Engineer: The target is a DUF2314 domain-containing protein from Agrilactobacillus, possibly just one domain of it: MAYTLLNRTTLEKADHPSELQLATIDDKMTMVKLGFKAADGSLERMWVKVEAINGDQYRGKLINIPDRIEGLSEGDELNFTKDNIIAINNPQITYECKCADA

The starting design is an 80-residue minibinder: NNYFRLTMPKRLAKTLLRKIRKIKSPEASIQKQAMEFAAQNIEKKGATRKILIDPATGKRWRVTVIVDGNTITIEAEEIN

Computed backbone of the complex, before any changes:
Amino acid sequence: MAYTLLNRTTLEKADHPSELQLATIDDKMTMVKLGFKAADGSLERMWVKVEAINGDQYRGKLINIPDRIEGLSEGDELNFTKDNIIAINNPQITYECKCADA
Amino acid sequence: NNYFRLTMPKRLAKTLLRKIRKIKSPEASIQKQAMEFAAQNIEKKGATRKILIDPATGKRWRVTVIVDGNTITIEAEEIN
Repeated sequence: MAYTLLNRTTLEKADHPSELQLATIDDKMTMVKLGFKAADGSLERMWVKVEAINGDQYRGKLINIPDRIEGLSEGDELNFTKDNIIAINNPQITYECKCADA
Repeated sequence: NNYFRLTMPKRLAKTLLRKIRKIKSPEASIQKQAMEFAAQNIEKKGATRKILIDPATGKRWRVTVIVDGNTITIEAEEIN
């Protein structure tokens, strides 16, 4: 296995996209950031262009060039879930949030 | 204080409302209420405000909907 995707269960709560932010994802113009953990344990945070959405399941195309992951290239398609998403950019929607520290 | 802001074309606000209505999470309650308020006021030029209550926490939120042409902004700020 060349890589795994980070899951939100391993992320700090402040780094989780809100349900409202996740709802802004479309399959037209939206890019999402995923965490790719390579076999050597290194982590690459890279952008994926969203191409298809089915509920909380997504398919997209990698836009960045991986540094440490053999068998993964810019332009490769991959499947992921909402729990893998760590950042969202839909250029038609400006979203800002601030969470108070507990 | 917790807070969020969205700015988008008005046509996208209706699409977003349909998506967020399907979310069952209690954490999204204020987001749903804010989007419902925005939909109710999308044709009112200028700023409209309302105090909403998050039923899970009892905390008050000030929600402002600003309509400027075909653009809508929703601002929500927790009041402490």

Where do they meet?

Analyst: The binder's first strand pairs with the target's strand from Thr94 to Lys98. Its first two helices meet a helical patch around target Glu19, Leu20, Ala23 and Thr24. All structures and binding outcomes here are computed in silico, not measured.

Engineer: The starting design is the current lead. Is a colleague right that Leu16Arg is predicted to bind more poorly?

Analyst: Yes, far more poorly. Leu16, on the binder's first helix, rests against target Leu20, Ala23 and Thr24. With arginine, the complex cannot be modelled confidently. A long, charged side chain probably suits this largely nonpolar patch badly.

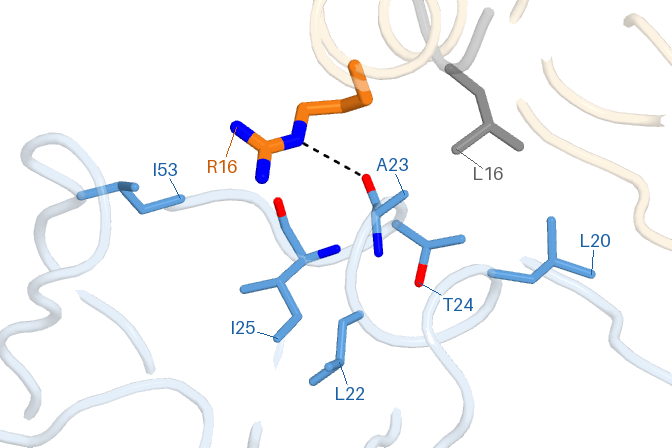
Leu16Arg near target Leu20, Ala23 and Thr24, with the old side chain gray, the new one orange and target residues blue. The close-ups each come from a single predicted structure, whose polar contacts are dashed; the description keeps to bonds found in a majority of the models.

Engineer: Is Leu16Glu an upgrade?

Analyst: No, a large predicted downgrade, again without a dependable pose. Since both charges fare badly, the likely cost is replacing leucine's packing with a group that prefers water.

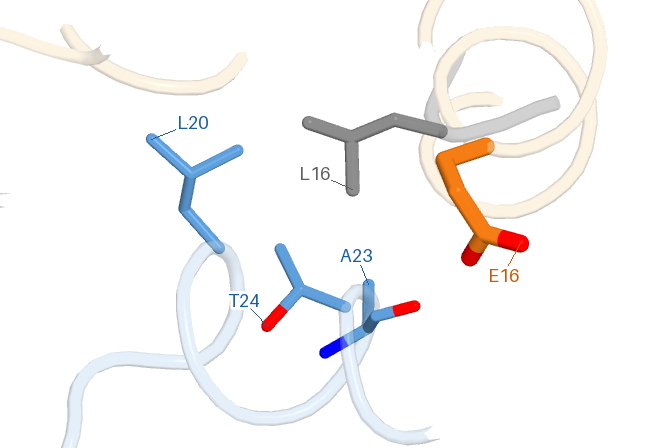
Leu16Glu near target Leu20, Ala23 and Thr24.

Engineer: Tyr3His/Phe4Leu would impair predicted recognition of the target. True?

Analyst: True, severely. On the binder's first strand, Tyr3 pairs with and lies against target Lys98, while Phe4 contacts target Leu20 and Cys97. The variant has no reliable placement. Smaller side chains may cover too little surface, but either mutation could be responsible.

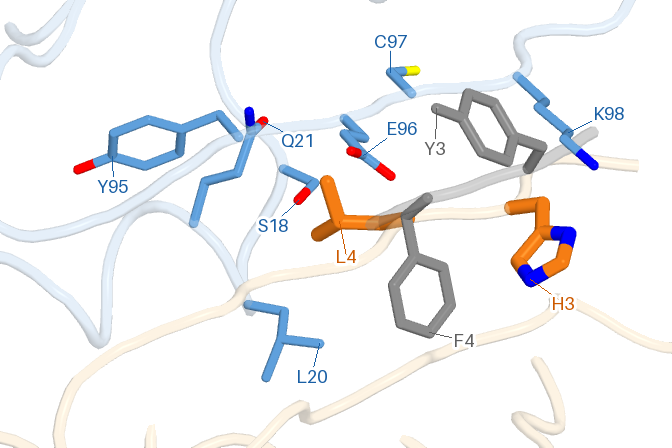
Tyr3His/Phe4Leu near target Leu20, Cys97 and Lys98.

Engineer: My colleague expects Met35Lys to weaken binding. Do the predictions agree?

Analyst: Yes, by a wide margin. Met35, on the binder's second helix, only grazes target Leu20, yet lysine leaves the pose uncertain. So light a contact hardly explains that, though a charge beside the hydrophobic leucine may be costly.

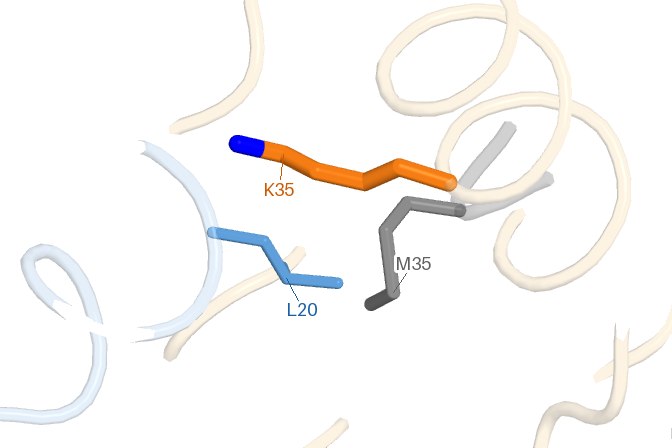
Met35Lys, overlaid on the earlier design's pose, near target Leu20.

Engineer: Does Leu6Ile count as an upgrade?

Analyst: Yes, a predicted upgrade, and it becomes the current lead. This first-strand position keeps target Leu20 and Tyr95 and gains Ile93, which binder Met8 stops packing against. Isoleucine branches close to the backbone and favors strands, so it may both steady the strand and fit the surface better.

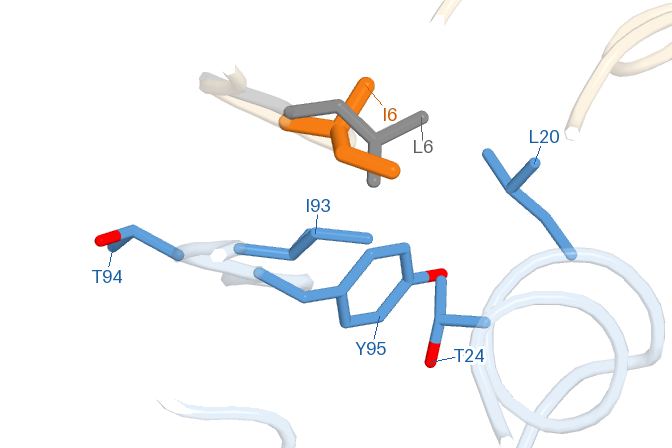
Leu6Ile near target Leu20, Ile93 and Tyr95.

Engineer: Lys19Leu/Glu27His would harm modelled recognition. True?

Analyst: True, greatly, and no trustworthy pose emerges. In the lead, first-helix Lys19 hydrogen-bonds to the backbone of target Ala23 and Ile25, which leucine's side chain cannot do. Second-helix Glu27 sits near the like-charged target Glu19. Any relief from removing that repulsion appears outweighed, though the two effects cannot be separated.

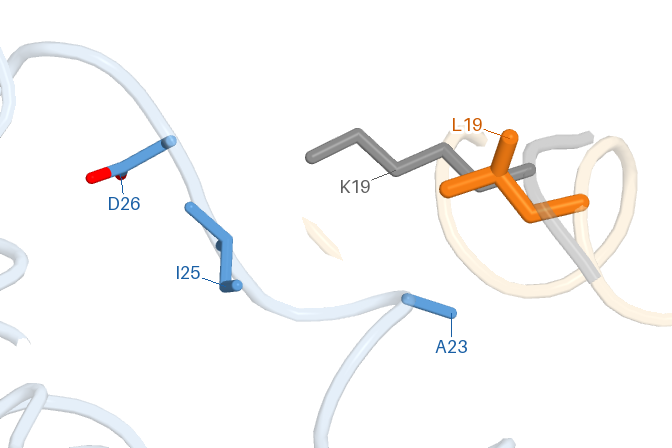
Lys19Leu near target Ala23 and Ile25.

Engineer: Is Phe4His/Gln31Lys predicted to bind more poorly, as my colleague thinks?

Analyst: Yes, much more poorly. In the lead, Phe4 contacts target Leu20, Tyr95 and Cys97, while second-helix Gln31 touches Leu20 and hydrogen-bonds to its backbone. The variant cannot be placed with confidence. The pair puts a polar ring and a charge around that leucine, plausibly spoiling its nonpolar surroundings.

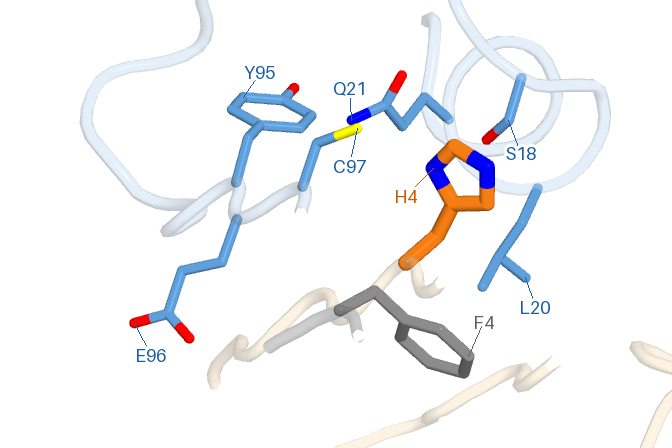
Phe4His near target Leu20, Tyr95 and Cys97.

Engineer: Is Gln31Tyr/Met35Phe an upgrade?

Analyst: Yes, binding is predicted to improve, and both mutations join Ile6 in the current lead. Tyr31 gives up glutamine's hydrogen bond but lies against both target Glu19 and Leu20, while Phe35 keeps Leu20. Binder Glu27 now touches Glu19 and hydrogen-bonds to its backbone, and binder Arg5 adds packing on target Glu96. The rings probably cover the helical patch more fully, although this design cannot divide the credit.

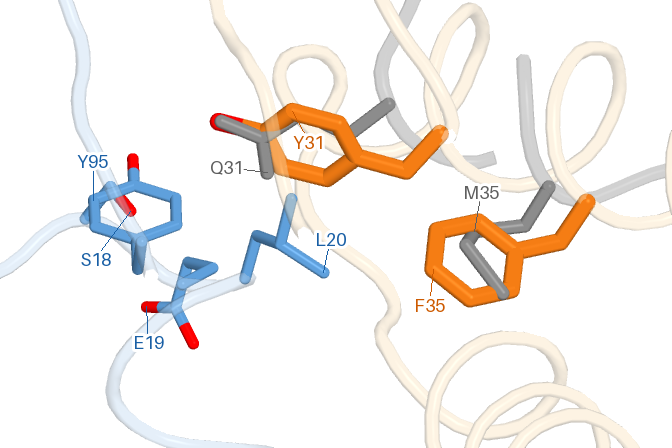
Gln31Tyr/Met35Phe near target Glu19 and Leu20.

Engineer: Arg5Trp/Tyr31Met would impair predicted recognition. True?

Analyst: True, substantially. On the first strand, Trp5 keeps the backbone pairing with target Glu96 but loses arginine's salt bridge and packing. Met31 touches only target Leu20. Binder Glu27 lets go of target Glu19, and binder Phe4 of Leu20. New contacts near the strand's end apparently do not compensate.

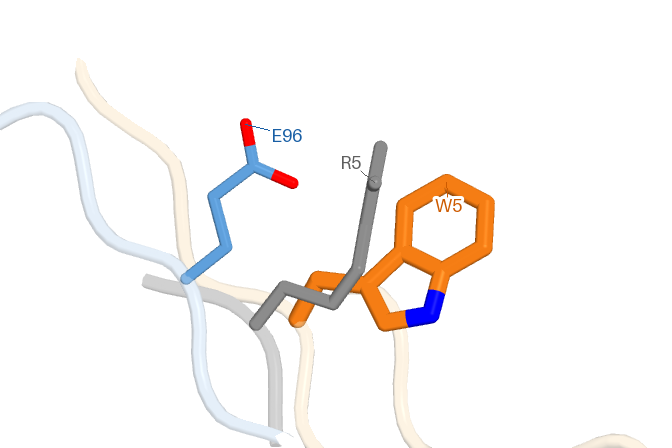
Arg5Trp near target Glu96.

Engineer: My colleague suspects Phe4Trp binds more poorly in the model. Does it?

Analyst: No, predicted binding is comparable, so the lead stays. Tryptophan keeps target Leu20 and trades Cys97 for Tyr95, while binder Arg5 loses its salt bridge. A larger aromatic ring seems to fit without adding anything overall.

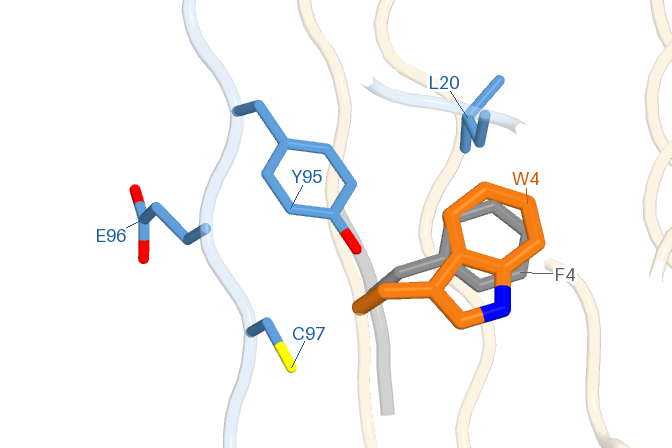
Phe4Trp near target Leu20, Tyr95 and Cys97.

Engineer: Is Thr15Pro an upgrade?

Analyst: No, more of a predicted sidegrade, and it is not kept. Neither residue at this first-helix position makes lasting contact with the target. Proline often disrupts helices, but no cost shows in this comparison.

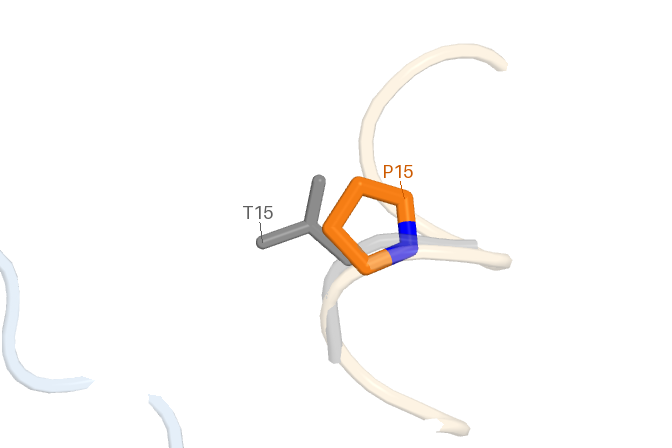
Thr15Pro, with no target residue close enough to draw.

Engineer: Asn2Gln/Arg5Val would hurt recognition in the model. True?

Analyst: Not true; predicted recognition stays steady, and the lead is unchanged. In the binder's opening loop, Gln2 trades a hydrogen bond to the backbone of target Ala100 for packing on Cys99 and Ala100. Val5 loses the salt bridge and packing with target Glu96 but keeps the backbone pairing. The salt bridge looks dispensable, unless the other changes offset its loss.

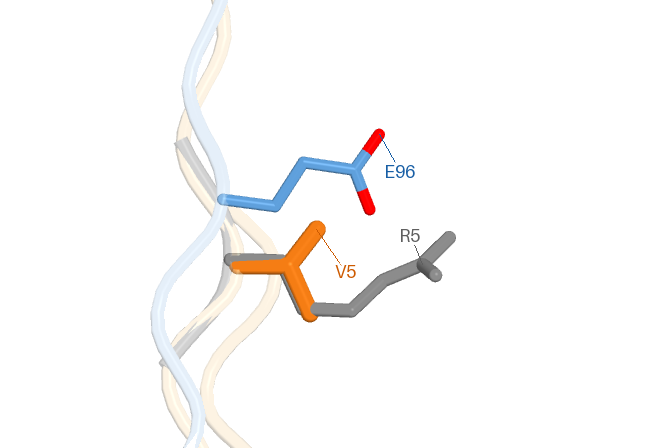
Arg5Val near target Glu96.

Engineer: Is my colleague right to expect weaker binding from Leu16Tyr/Phe35Tyr?

Analyst: Yes, the prediction is far weaker. Tyr16 retains target Ala23 and Thr24, reaches Ile93, and hydrogen-bonds to Asn90 and the Thr24 backbone. Tyr35 still meets target Leu20, and target Ile93 swaps binder Leu12 for Met8. These contacts do not explain the drop. Crowding or a poorly accommodated hydroxyl might.

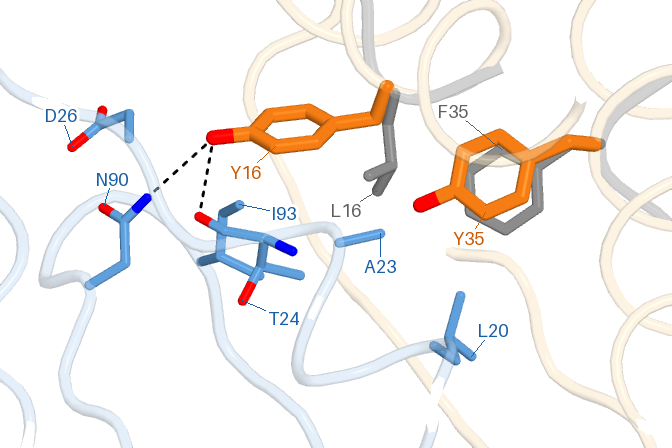
Leu16Tyr/Phe35Tyr near target Leu20, Thr24, Asn90 and Ile93.

Engineer: Is Ile6Leu/Lys19Ile an upgrade?

Analyst: No, a predicted downgrade. Leu6 touches the same target residues as isoleucine, but reverses an earlier gain. Ile19 stays against target Ala23 while losing lysine's hydrogen bonds to the Ala23 and Ile25 backbone. Both mutations could contribute.

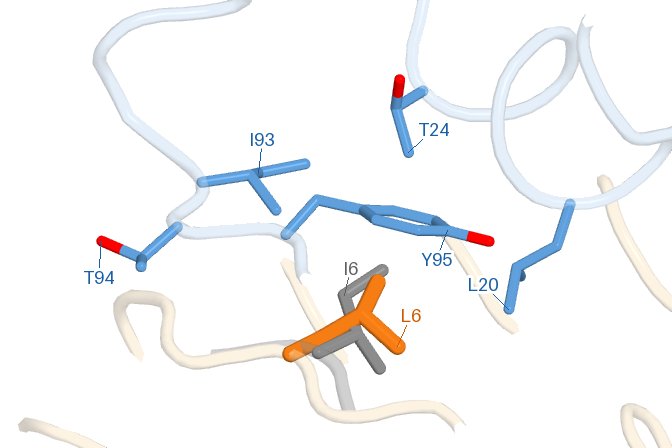
Ile6Leu near target Leu20, Ile93 and Tyr95.

Engineer: Tyr31Met/Ile66Thr would impair predicted recognition. True?

Analyst: True, sharply. Met31 again keeps target Leu20 but loses Glu19, as does binder Glu27. Position 66, on the binder's third strand, has no lasting target contact either way. The repeated losses point toward position 31, though threonine could also unsettle the binder's fold.

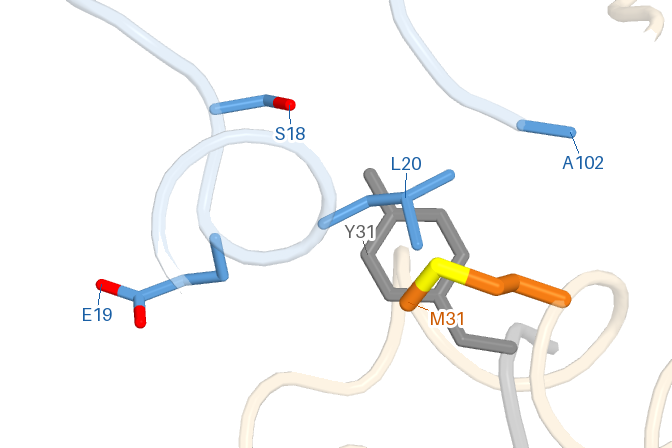
Tyr31Met near target Glu19 and Leu20.

Engineer: Does Thr48Ser weaken predicted binding, as my colleague believes?

Analyst: No, it is comparable, and the lead stands. This second-strand position has no persistent target contact before or after, so dropping a methyl group presumably matters little.

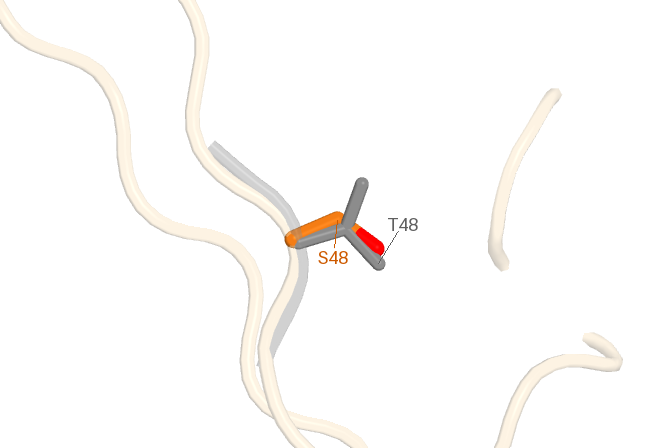
Thr48Ser, with no target residue close enough to draw.

Engineer: Would Tyr3Leu/Arg11Lys be an upgrade?

Analyst: No, a steep predicted downgrade. Leu3 keeps the pairing and packing with target Lys98 but loses tyrosine's contact with Glu96. On the first helix, Arg11 only brushes target Gln92, and lysine loses even that. A broad ring may lie better across the target's long strand side chains, but these modest changes only partly explain the drop.

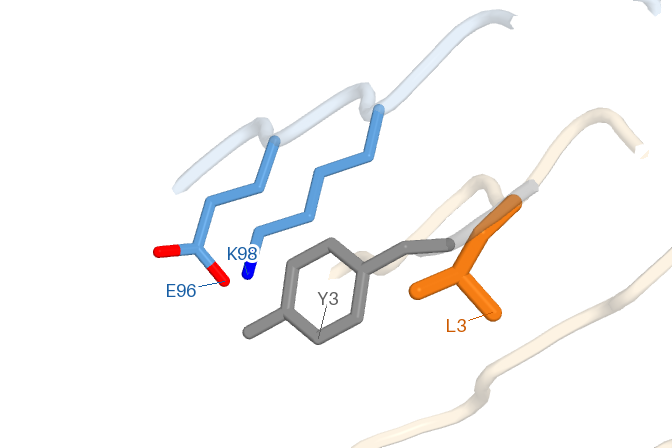
Tyr3Leu near target Glu96 and Lys98.

Engineer: Met8Leu would impair modelled recognition. True?

Analyst: Not true; it holds steady in the prediction, and the lead keeps methionine. Both side chains, late in the first strand, only skim target Gln92 and Ile93. Binder Leu12 loses its contact with Ile93 at no evident cost, suggesting some slack at this edge.

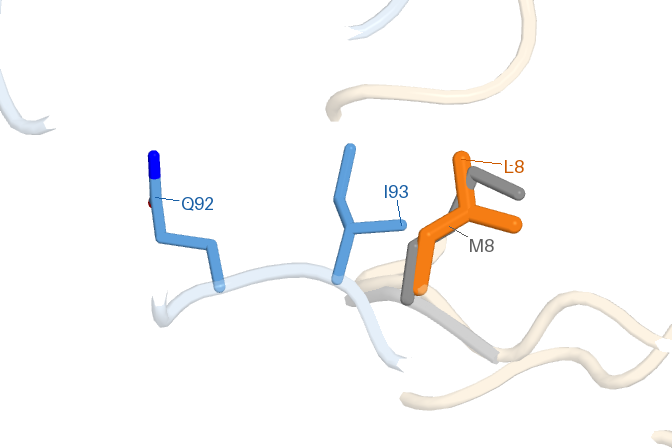
Met8Leu near target Gln92 and Ile93.

Engineer: My colleague thinks Tyr31Gln is predicted to bind more poorly than the current lead. Is that so?

Analyst: Yes, far more poorly. Glutamine keeps target Leu20 but loses Glu19, and binder Glu27 loses its packing and hydrogen bond there too. Binder Phe4 gains target Tyr95, apparently to little benefit. With Phe35 unchanged, this isolates the tyrosine's importance. Its ring probably helps seat the second helix against Glu19, consistent with both methionine variants.

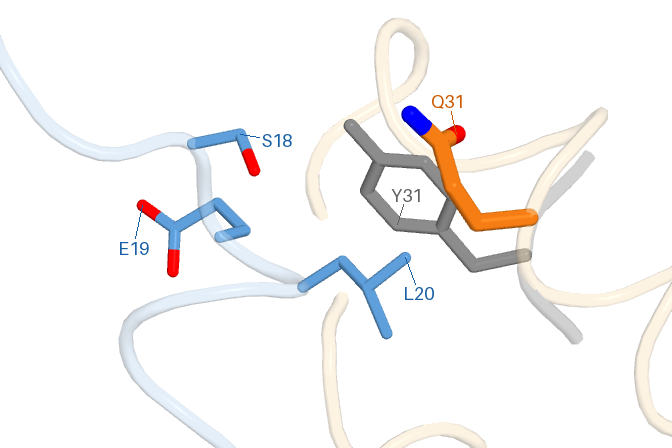
Tyr31Gln near target Glu19 and Leu20.

Engineer: Which design comes out best overall?

Analyst: The one carrying Leu6Ile/Gln31Tyr/Met35Phe, which has a confidently modelled interface and better predicted binding than the start: NNYFRITMPKRLAKTLLRKIRKIKSPEASIYKQAFEFAAQNIEKKGATRKILIDPATGKRWRVTVIVDGNTITIEAEEIN

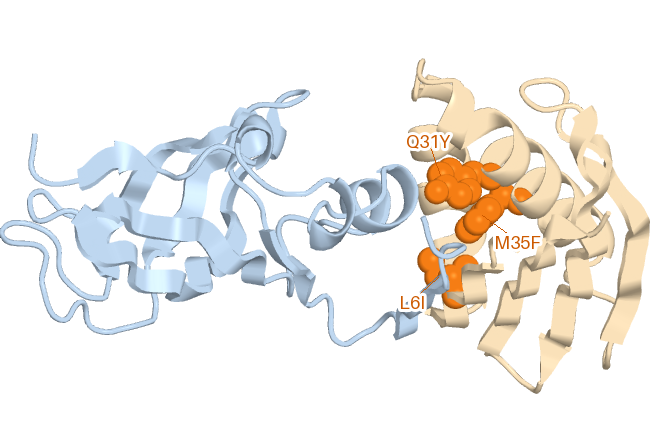
The final complex, with the target pale blue, the binder pale orange and side chains that differ from the start as orange spheres.

Engineer: What does this target want from a binder?

Analyst: The predictions favor a strand paired through binder positions 3, 5 and 7 with target Lys98, Glu96 and Thr94, alongside nonpolar cover for target Leu20. In the binder, that means phenylalanine or tryptophan at 4, isoleucine at 6, and tyrosine at 31 spanning target Glu19 and Leu20, with phenylalanine beside it at 35. Leucine suits position 16, against target Ala23 and Thr24. Tyr3 and the backbone-bonding Lys19 also look worth keeping, although they change only in paired mutations.

The predictions disfavor either charge at binder position 16, lysine at 35, and glutamine or methionine in place of Tyr31. Tyrosines at 16 and 35 together also fare badly despite extra hydrogen bonds. The Arg5 salt bridge appears optional, and positions 8, 15 and 48 tolerate the substitutions tried without predicted gain.